# Reading a nanobody interface with peroxiredoxin, swap by swap

An aspartate sits among valines on a helix of peroxiredoxin, a charged residue on an otherwise greasy stretch of the target. Nearby strands add a tyrosine, a phenylalanine, a lysine and an arginine.

Target sequence: MDLAGRRFGLMLSTDPAHPNLQTAIGLSSAALTRGADVYLYLIDDGVAAVEDPRVQGLAERGAKLFVCAYGCQKRRLPLSERATNCGLVVLTDVINGTERFLALN

Starting nanobody: EVQLVESGGGLVQAGGSLRLSCAASGFTFSDSSMGWYRQAPGKQRVVVASINSIFRTEYPDSVKGRFTISRDNAKNTVYLQMNSLKPEDTAVYYCAKYLGSYRKEVSHWGQGTQVTVSS

Structure prediction before any mutation:
Amino acid sequence: MDLAGRRFGLMLSTDPAHPNLQTAIGLSSAALTRGADVYLYLIDDGVAAVEDPRVQGLAERGAKLFVCAYGCQKRRLPLSERATNCGLVVLTDVINGTERFLALN
Amino acid sequence: EVQLVESGGGLVQAGGSLRLSCAASGFTFSDSSMGWYRQAPGKQRVVVASINSIFRTEYPDSVKGRFTISRDNAKNTVYLQMNSLKPEDTAVYYCAKYLGSYRKEVSHWGQGTQVTVSS
């Protein structure tokens, strides 16, 4: 595991039909396979991906999954019991707490 | 108003385990950094575990590998799992809320729960 102890962060803001979802899943999966700690933050239209089986599969493999609670409420989506429902303070902590951070807009 | 209520303390034999809980209210728990401190008789209160909003944890060498802090944001609760307890772990354990995201200063304390480790 050549990324053990490394911290990788991703923000996803686009809806599930956008190609960014596949990119986020692929990058997160590859990082997990190499032993990295992965932090995935869903915001804006990206909140609709929280229950996607592939996204949940990343969480089952140890990724930390965060979802913007305001984004869910604004879109009348239920708050997931399988993610951390949070606000922008937590996004700041993801950015500051990871060694590489990517935003997929 | 901020309230922190510890529970789960008690008497345990050396080598045993104990799990402390801290129920929090009066603030946005999921945004906060939390910690566990302890104070032995005649000693200063010292940190034994901390956890931030993205689940990053820190421990002093004296408890590393034996103590585990965790949080449940759905229950507004922070936990301290204490394994392989030694008589030197005997202390009052306090839950702590930190002042902000980027500081090490405690803004609020719980009332404390006694942990006594006997041989």
């Amino acid at each position: 595991m050549d990324l053990a102890g490394r911290r990788f962060g991703l923000m996803l803001s686009t809806d599930p039909a956008h190609p960014n979802l596949q990119t986020a899943i692929g990058l997160s999966s590859a990082a997990l396979t190499r032993g990295a700690d992965v932090y995935l933050y869903l915001i804006d239209d990206g909140v609709a991906a929280v229950e996607d089986p592939r996204v949940q599969g990343l969480a089952e493999r140890g990724a930390k999954l965060f979802v913007c609670a305001y984004g869910c409420q604004k879109r009348r989506l239920p708050l997931s019991e399988r993610a951390t429902n949070c606000g922008l303070v937590v996004l700041t902590d993801v950015i500051n707490g990871t060694e590489r951070f990517l935003a997929l807009n | 108003e901020v309230q922190l209520v510890e529970s789960g303390g008690g008497l345990v034999q050396a080598g045993g385990s104990l799990r402390l809980s801290c129920a929090a209210s009066g603030f946005t728990f999921s945004d906060s950094s939390m910690g566990w401190y302890r104070q032995a008789p005649g000693k200063q209160r010292v940190v034994v575990a901390s956890i931030n909003s993205i689940f990053r944890t820190e421990y002093p060498d004296s408890v590393k590998g034996r103590f585990t802090i965790s949080r449940d944001n759905a229950k507004n609760t922070v936990y301290l799992q204490m394994n392989s307890l030694k008589p030197e772990d005997t202390a009052v354990y306090y839950c702590a809320k930190y002042l902000g995201s980027y500081r090490k200063e405690v803004s609020h304390w719980g009332q404390g729960t006694q942990v006594t480790v006997s041989s």

Nothing here is measured: every structure and outcome is a computed prediction. Residues are numbered sequentially along each chain, not by an antibody convention.

In the starting model, the binder's CDR2 loop places Ile54 against target Tyr39, Phe66, Asp93 and Val94, flanked by binder Ser53, Phe55 and Arg56. Asp31 in CDR1 and Tyr102 in CDR3 also reach the target. Each mutant is built on and compared with the baseline, the best design so far.

## I54L and R56W

Q: How does CDR2 respond to I54L with R56W?

A: The pair is predicted to be strongly deleterious. Binder Ile54 normally fills the patch around target Tyr39 and Phe66, while binder Arg56 hydrogen-bonds to the backbone of target Gly97. The mutant cannot be placed reliably. Leucine's different branching or tryptophan's bulk may spoil the fit.

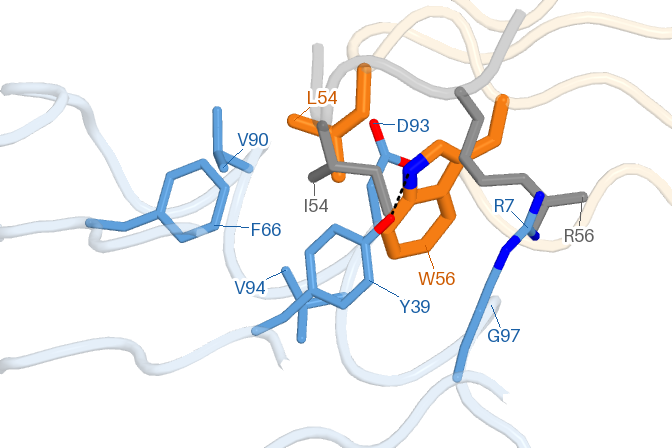
I54L and R56W near target Arg7, Tyr39 and Phe66, with old side chains gray, new ones orange and target residues blue. Each close-up shows one of several predicted models, with close polar atoms joined by dashes; only those that persist from model to model count as bonds in the text.

## S53N and I54R

Q: What follows from the neighbouring CDR2 swaps S53N and I54R?

A: A large predicted loss follows. In the baseline, binder Ser53 hydrogen-bonds to target Asp93, but the mutant has no dependable pose. Although arginine could in principle pair with that aspartate, it probably brings charge into the mostly nonpolar patch that isoleucine occupies.

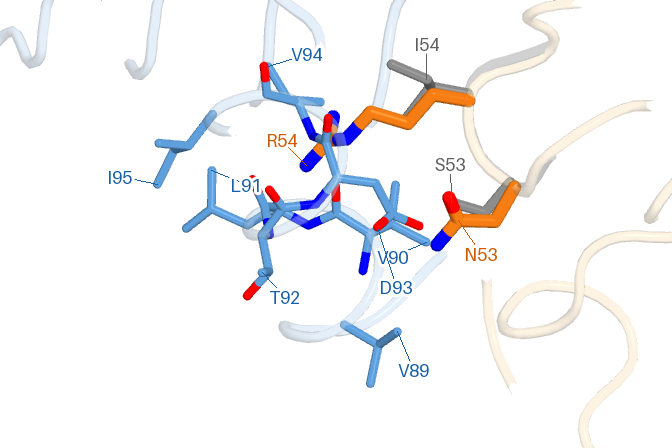
S53N and I54R, overlaid on the earlier design's pose, beside target Val90, Asp93 and Val94.

## D31F and F55D

Q: What if CDR1 and CDR2 trade side chains through D31F and F55D?

A: The mutant comes out far behind in the prediction. Binder Asp31 originally rests on target Val89, and binder Phe55 on target Lys64 and Phe66. No convincing arrangement replaces these contacts. An aspartate might attract the lysine, but it cannot supply a ring's broad packing surface.

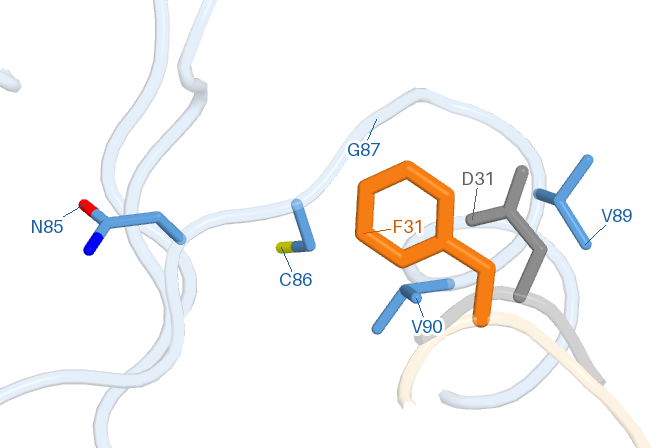
D31F beside target Gly87, Val89 and Val90.

## D31I and Y102F

Q: How do the more hydrophobic D31I in CDR1 and Y102F in CDR3 fare?

A: Together they are far inferior by the score, and the binder's placement is uncertain. Binder Tyr102 lies against target Asn96 and hydrogen-bonds to it, whereas phenylalanine lacks the hydroxyl. Isoleucine also alters shape and charge beside target Val89, so either swap could be responsible.

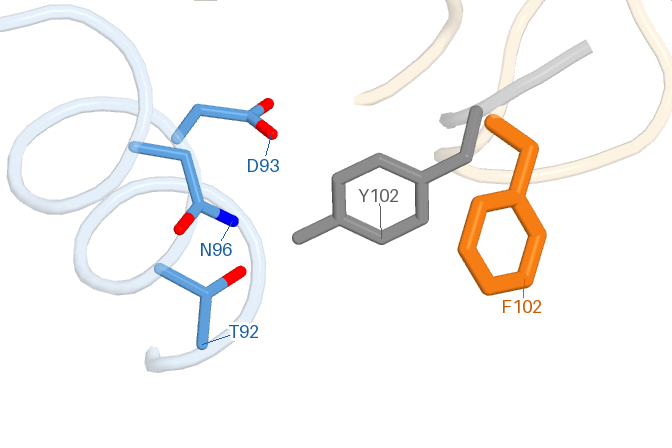
Y102F near target Thr92, Asp93 and Asn96.

## N52D and S53A

Q: What is the effect of N52D with S53A in CDR2?

A: The predicted loss is large, with no trustworthy pose. Binder Asn52 has no consistent target contact beforehand, but aspartate here may repel target Asp93. Meanwhile, alanine removes the hydroxyl that binder Ser53 offers that same residue.

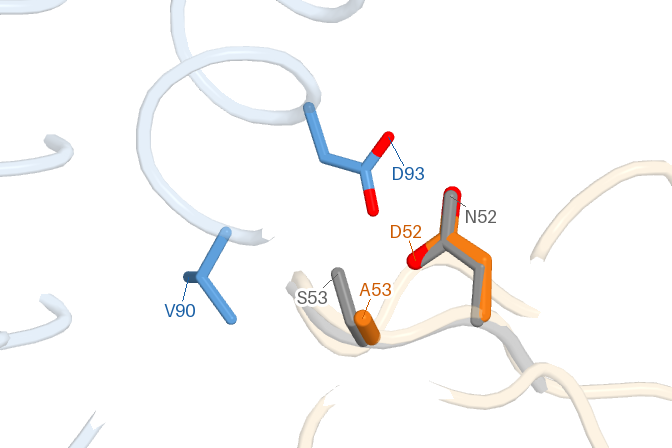
N52D and S53A, superimposed on the earlier design's pose, near target Val90 and Asp93.

## F55W and R56I

Q: Where do the CDR2 swaps F55W and R56I leave the design?

A: It comes out ahead and becomes the baseline. Binder Trp55 keeps the contacts with target Lys64 and Phe66 and extends to Thr84. Binder Ile56 gives up the hydrogen bond to target Gly97 but packs against both Gly97 and Arg7, without setting one positive charge beside another. Less repulsion, a wider ring or both may explain the gain.

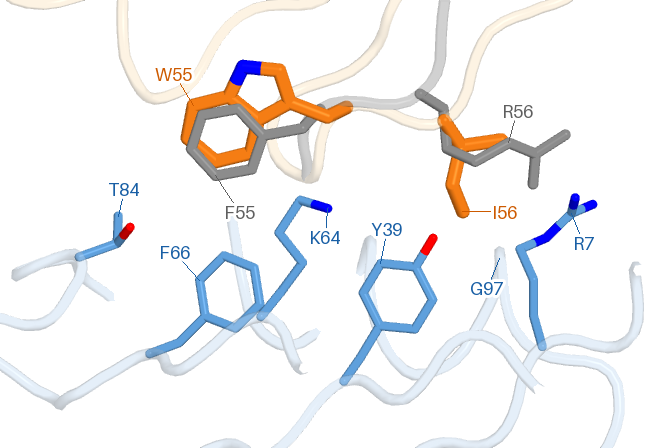
F55W and R56I with target Arg7, Lys64, Phe66, Thr84 and Gly97.

## D31G and I56V

Q: What happens when D31G and I56V shorten side chains in CDR1 and CDR2?

A: The combination is predicted to be highly deleterious, and no reliable complex emerges. Glycine removes the side chain next to target Val89 and may loosen the loop. Valine offers less surface than isoleucine to target Arg7 and Gly97.

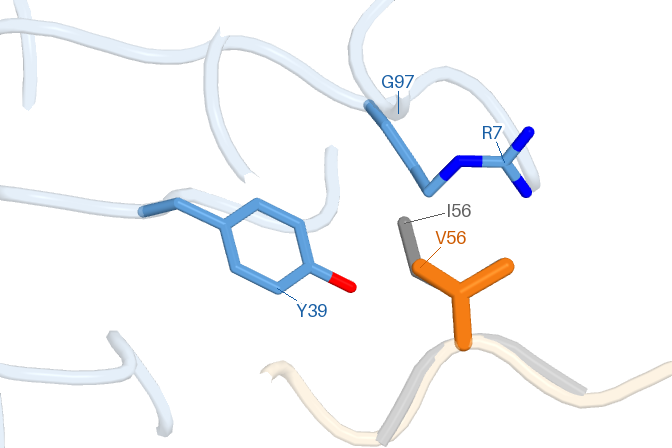
I56V near target Arg7, Tyr39 and Gly97.

## S53N and Y102W

Q: How does enlarging CDR2 and CDR3 residues through S53N and Y102W turn out?

A: This mutant is far inferior by the score. Binder Asn53 retains a hydrogen bond to target Asp93, though not the additional backbone bond that serine makes in this baseline. Binder Trp102 bonds to Asp93 and lies against target Asn96 and Gly97, where tyrosine now only brushes Asn96. The lost backbone bond may matter, but the contacts do not readily explain so large a drop.

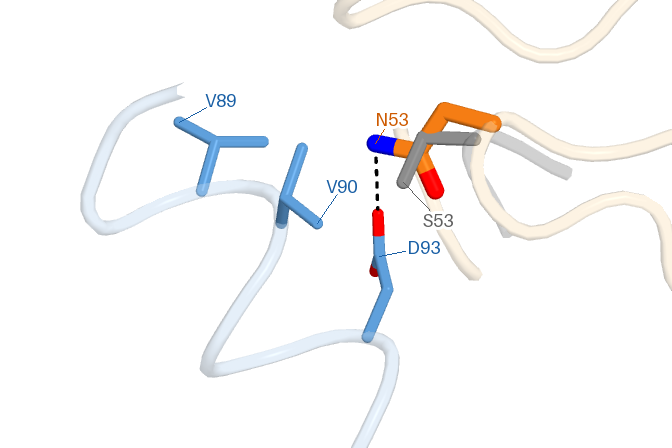
S53N beside target Val89, Val90 and Asp93.

## S53A and I56N

Q: What comes of redistributing CDR2 polarity with S53A and I56N?

A: The design falls far behind, without a credible pose. Alanine's side chain cannot hydrogen-bond to target Asp93, and asparagine puts a polar amide where isoleucine meets target Arg7 and Gly97. Both changes plausibly contribute.

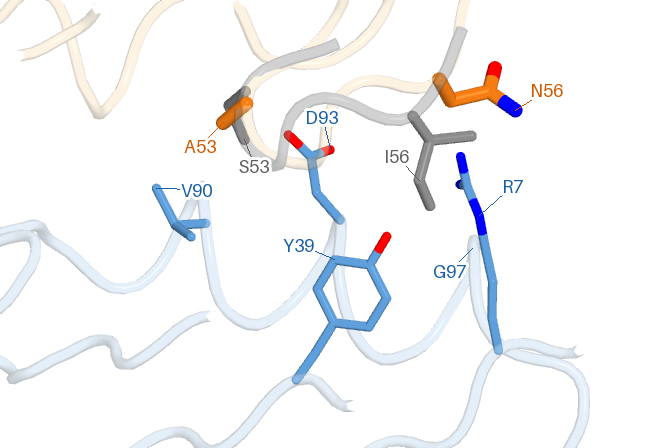
S53A and I56N with target Arg7, Asp93 and Gly97.

## S30A and S33A

Q: What does removing two CDR1 hydroxyls with S30A and S33A do?

A: It yields a predicted gain, and both swaps join the baseline. Binder residue 30, which only grazed target Val90, now also skims Thr84, Asn85 and Cys86. Binder residue 33 loses its faint contact with target Asp93. Elsewhere, binder Asp31 gains a hydrogen bond to the backbone of target Gly87, and binder Ser53 settles against target Val90. The benefit may therefore be indirect, through how the loops sit.

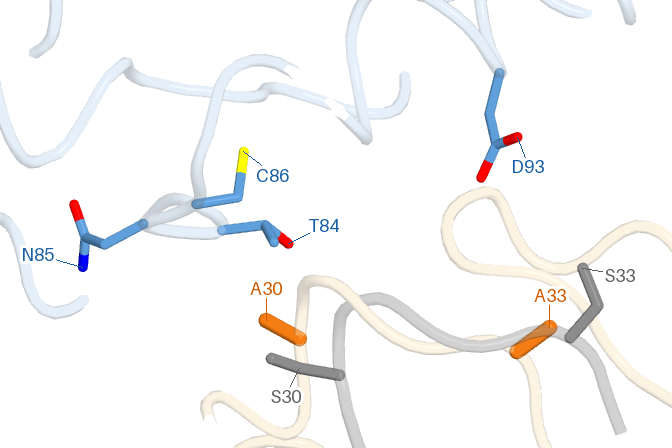
S30A and S33A near target Thr84, Asn85, Cys86 and Asp93.

## S53I and W55D

Q: How does CDR2 take S53I together with W55D?

A: The prediction shows a large loss and no settled binding mode. Isoleucine cannot reproduce serine's side-chain hydrogen bond to target Asp93. Aspartate removes the ring covering target Lys64 and Phe66, so both contacts probably suffer.

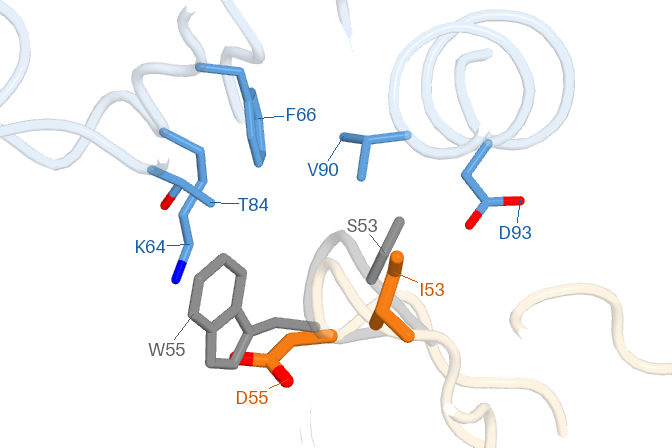
S53I and W55D with target Lys64, Phe66, Val90 and Asp93.

## S53G and Y102R

Q: What is predicted for S53G in CDR2 with Y102R in CDR3?

A: The mutant is inferior by the score. Binder Gly53 bonds to target Asp93 through its backbone but lacks serine's hydroxyl and its packing against target Val90. Binder Arg102 finds no lasting partner, where tyrosine grazed target Asn96. New contacts, from binder Asp31 to target Cys86 and binder Asn52 to Asp93, apparently do not compensate.

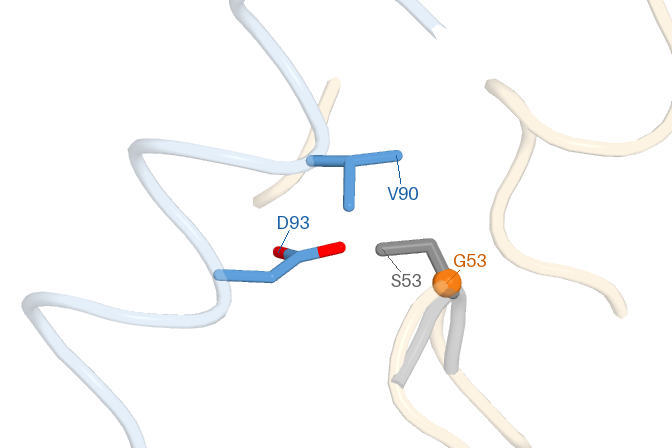
S53G beside target Val90 and Asp93.

## D31P and I54V

Q: How do D31P in CDR1 and I54V in CDR2 compare with the baseline?

A: They come out far behind, leaving the pose unresolved. Proline constrains the loop and replaces the aspartate that bonds to target Gly87. Valine keeps isoleucine's branching but is one carbon smaller, and may underfill the patch at target Tyr39, Phe66 and Val94.

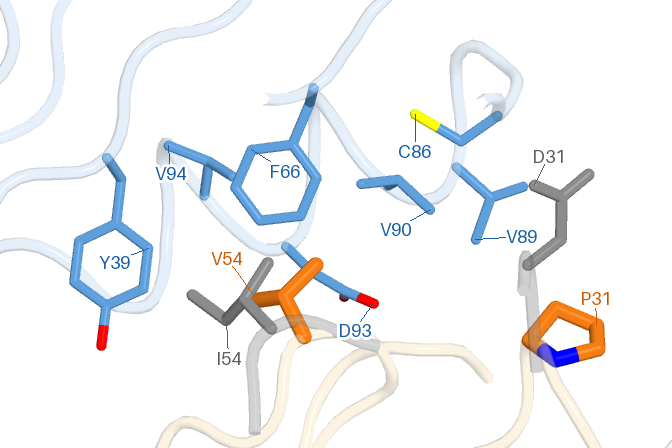
D31P and I54V among target Tyr39, Phe66, Val89 and Val94.

## I56R and S101G

Q: What if I56R restores the CDR2 arginine while S101G trims CDR3?

A: The pair is predicted to be deleterious. Binder Arg56 recovers its hydrogen bond to the backbone of target Gly97, but again brings positive charge close to target Arg7. Binder Gly101 still skims target Val89 and Asp93, no longer reaching Thr92. Repulsion is a reasonable explanation, although the glycine's share is unknown.

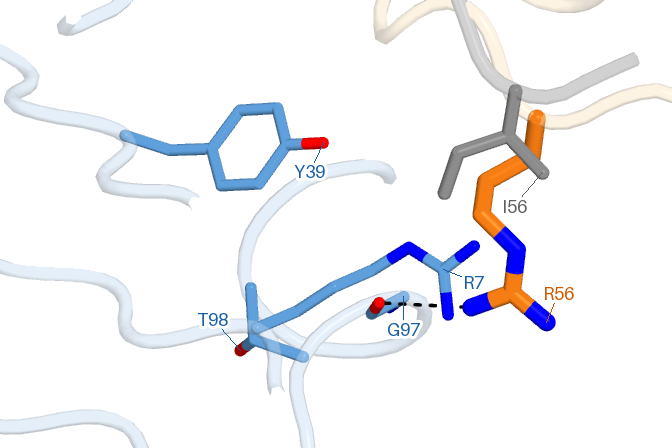
I56R near target Arg7, Tyr39 and Gly97.

## S53V and W55Q

Q: What results from S53V and W55Q in CDR2?

A: The result is a large predicted loss, with no secure placement. Valine has no hydroxyl for target Asp93, and flexible, polar glutamine is probably a poor substitute for a flat ring against target Lys64 and Phe66.

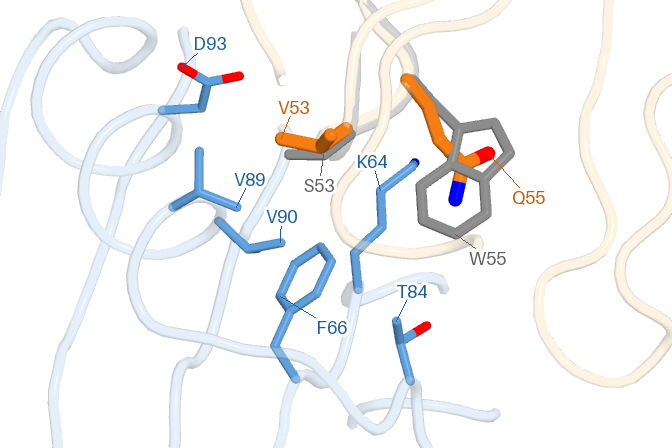
S53V and W55Q with target Lys64, Phe66, Val90 and Asp93.

## G100T and S101L

Q: How does CDR3 fare with the bulkier G100T and S101L?

A: The swaps are predicted to be beneficial and are carried forward. Binder Leu101 packs against target Val89 and Asp93, which serine only brushed. Binder Thr100 has no regular target contact, though it may shape the loop. Binder Asp31 now reaches target Val90, while target Asp93 gains packing from binder Asn52 and a backbone hydrogen bond with binder Ser53. Leucine's nonpolar fit is a plausible cause, but it is not tested alone.

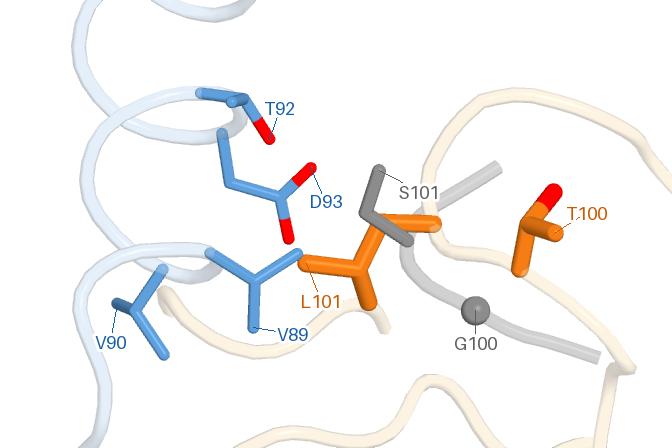
G100T and S101L beside target Val89, Val90, Thr92 and Asp93.

## N52Y and I54L

Q: What do N52Y and I54L do in CDR2?

A: They make the design far inferior by the score. Binder Tyr52 loses asparagine's contact with target Asp93, and binder Leu54 only grazes the patch that isoleucine fills. The pose shifts: binder Trp55 picks up target Arg7, Tyr39 and Gly97, while binder Asp31 and Ser53 lose target Val90, and the backbone bond between Ser53 and Asp93 breaks. The new shapes seem to unseat the loop.

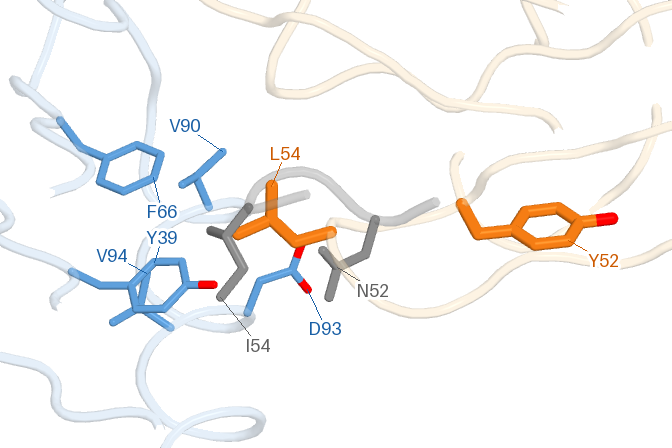
N52Y and I54L near target Tyr39, Phe66, Asp93 and Val94.

## D31T and I54L

Q: What is the outcome of D31T in CDR1 with I54L in CDR2?

A: The mutant lands far behind in the prediction and has no well-defined pose. Threonine may not reproduce aspartate's bond to target Gly87. Every mutant containing I54L shows a large loss, which suggests that the patch at target Tyr39 and Phe66 is selective for shape, although a second swap is always present.

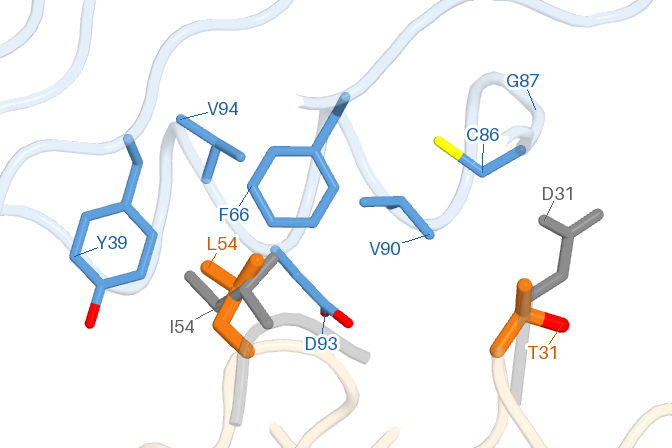
D31T and I54L with target Tyr39, Phe66, Gly87 and Val90.

## The resulting design

The best design carries S30A, S33A, F55W, R56I, G100T and S101L. It is far superior to the start by the score, and its interface is predicted with confidence.

Final sequence: EVQLVESGGGLVQAGGSLRLSCAASGFTFADSAMGWYRQAPGKQRVVVASINSIWITEYPDSVKGRFTISRDNAKNTVYLQMNSLKPEDTAVYYCAKYLTLYRKEVSHWGQGTQVTVSS

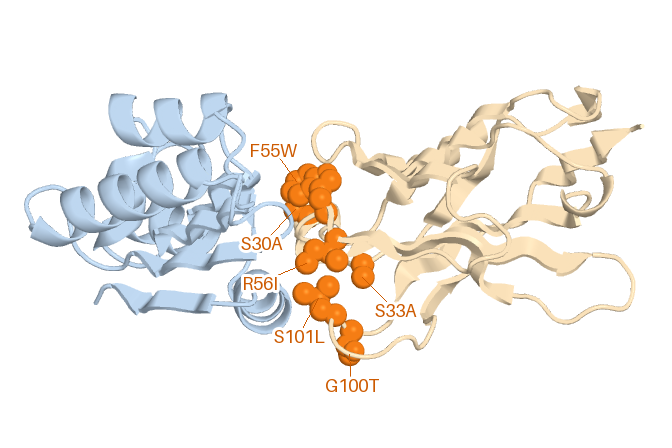
The whole final complex, with the target pale blue, the binder pale orange and side chains that differ from the start as orange spheres.

## What this target wants

Because the swaps come in pairs, preferences at single positions remain inferences. The predictions favor an interface centred on CDR2, with small, polar Ser53 hydrogen-bonding to target Asp93 and binder Asn52 packed alongside. They favor isoleucine at binder position 54 against target Tyr39, Phe66 and Val94, an aromatic ring at 55 over target Lys64 and Phe66, and uncharged isoleucine at 56 beside target Arg7.

Around this core, they favor binder Asp31 bonded to the backbone of target Gly87, alanines at binder positions 30 and 33, and binder Leu101, accompanied by Thr100, against target Val89.

They disfavor designs that replace binder Asp31, Ser53 or Ile54, even with similar residues, as well as those that trade the ring at 55 for a polar side chain or return positive charge to 56.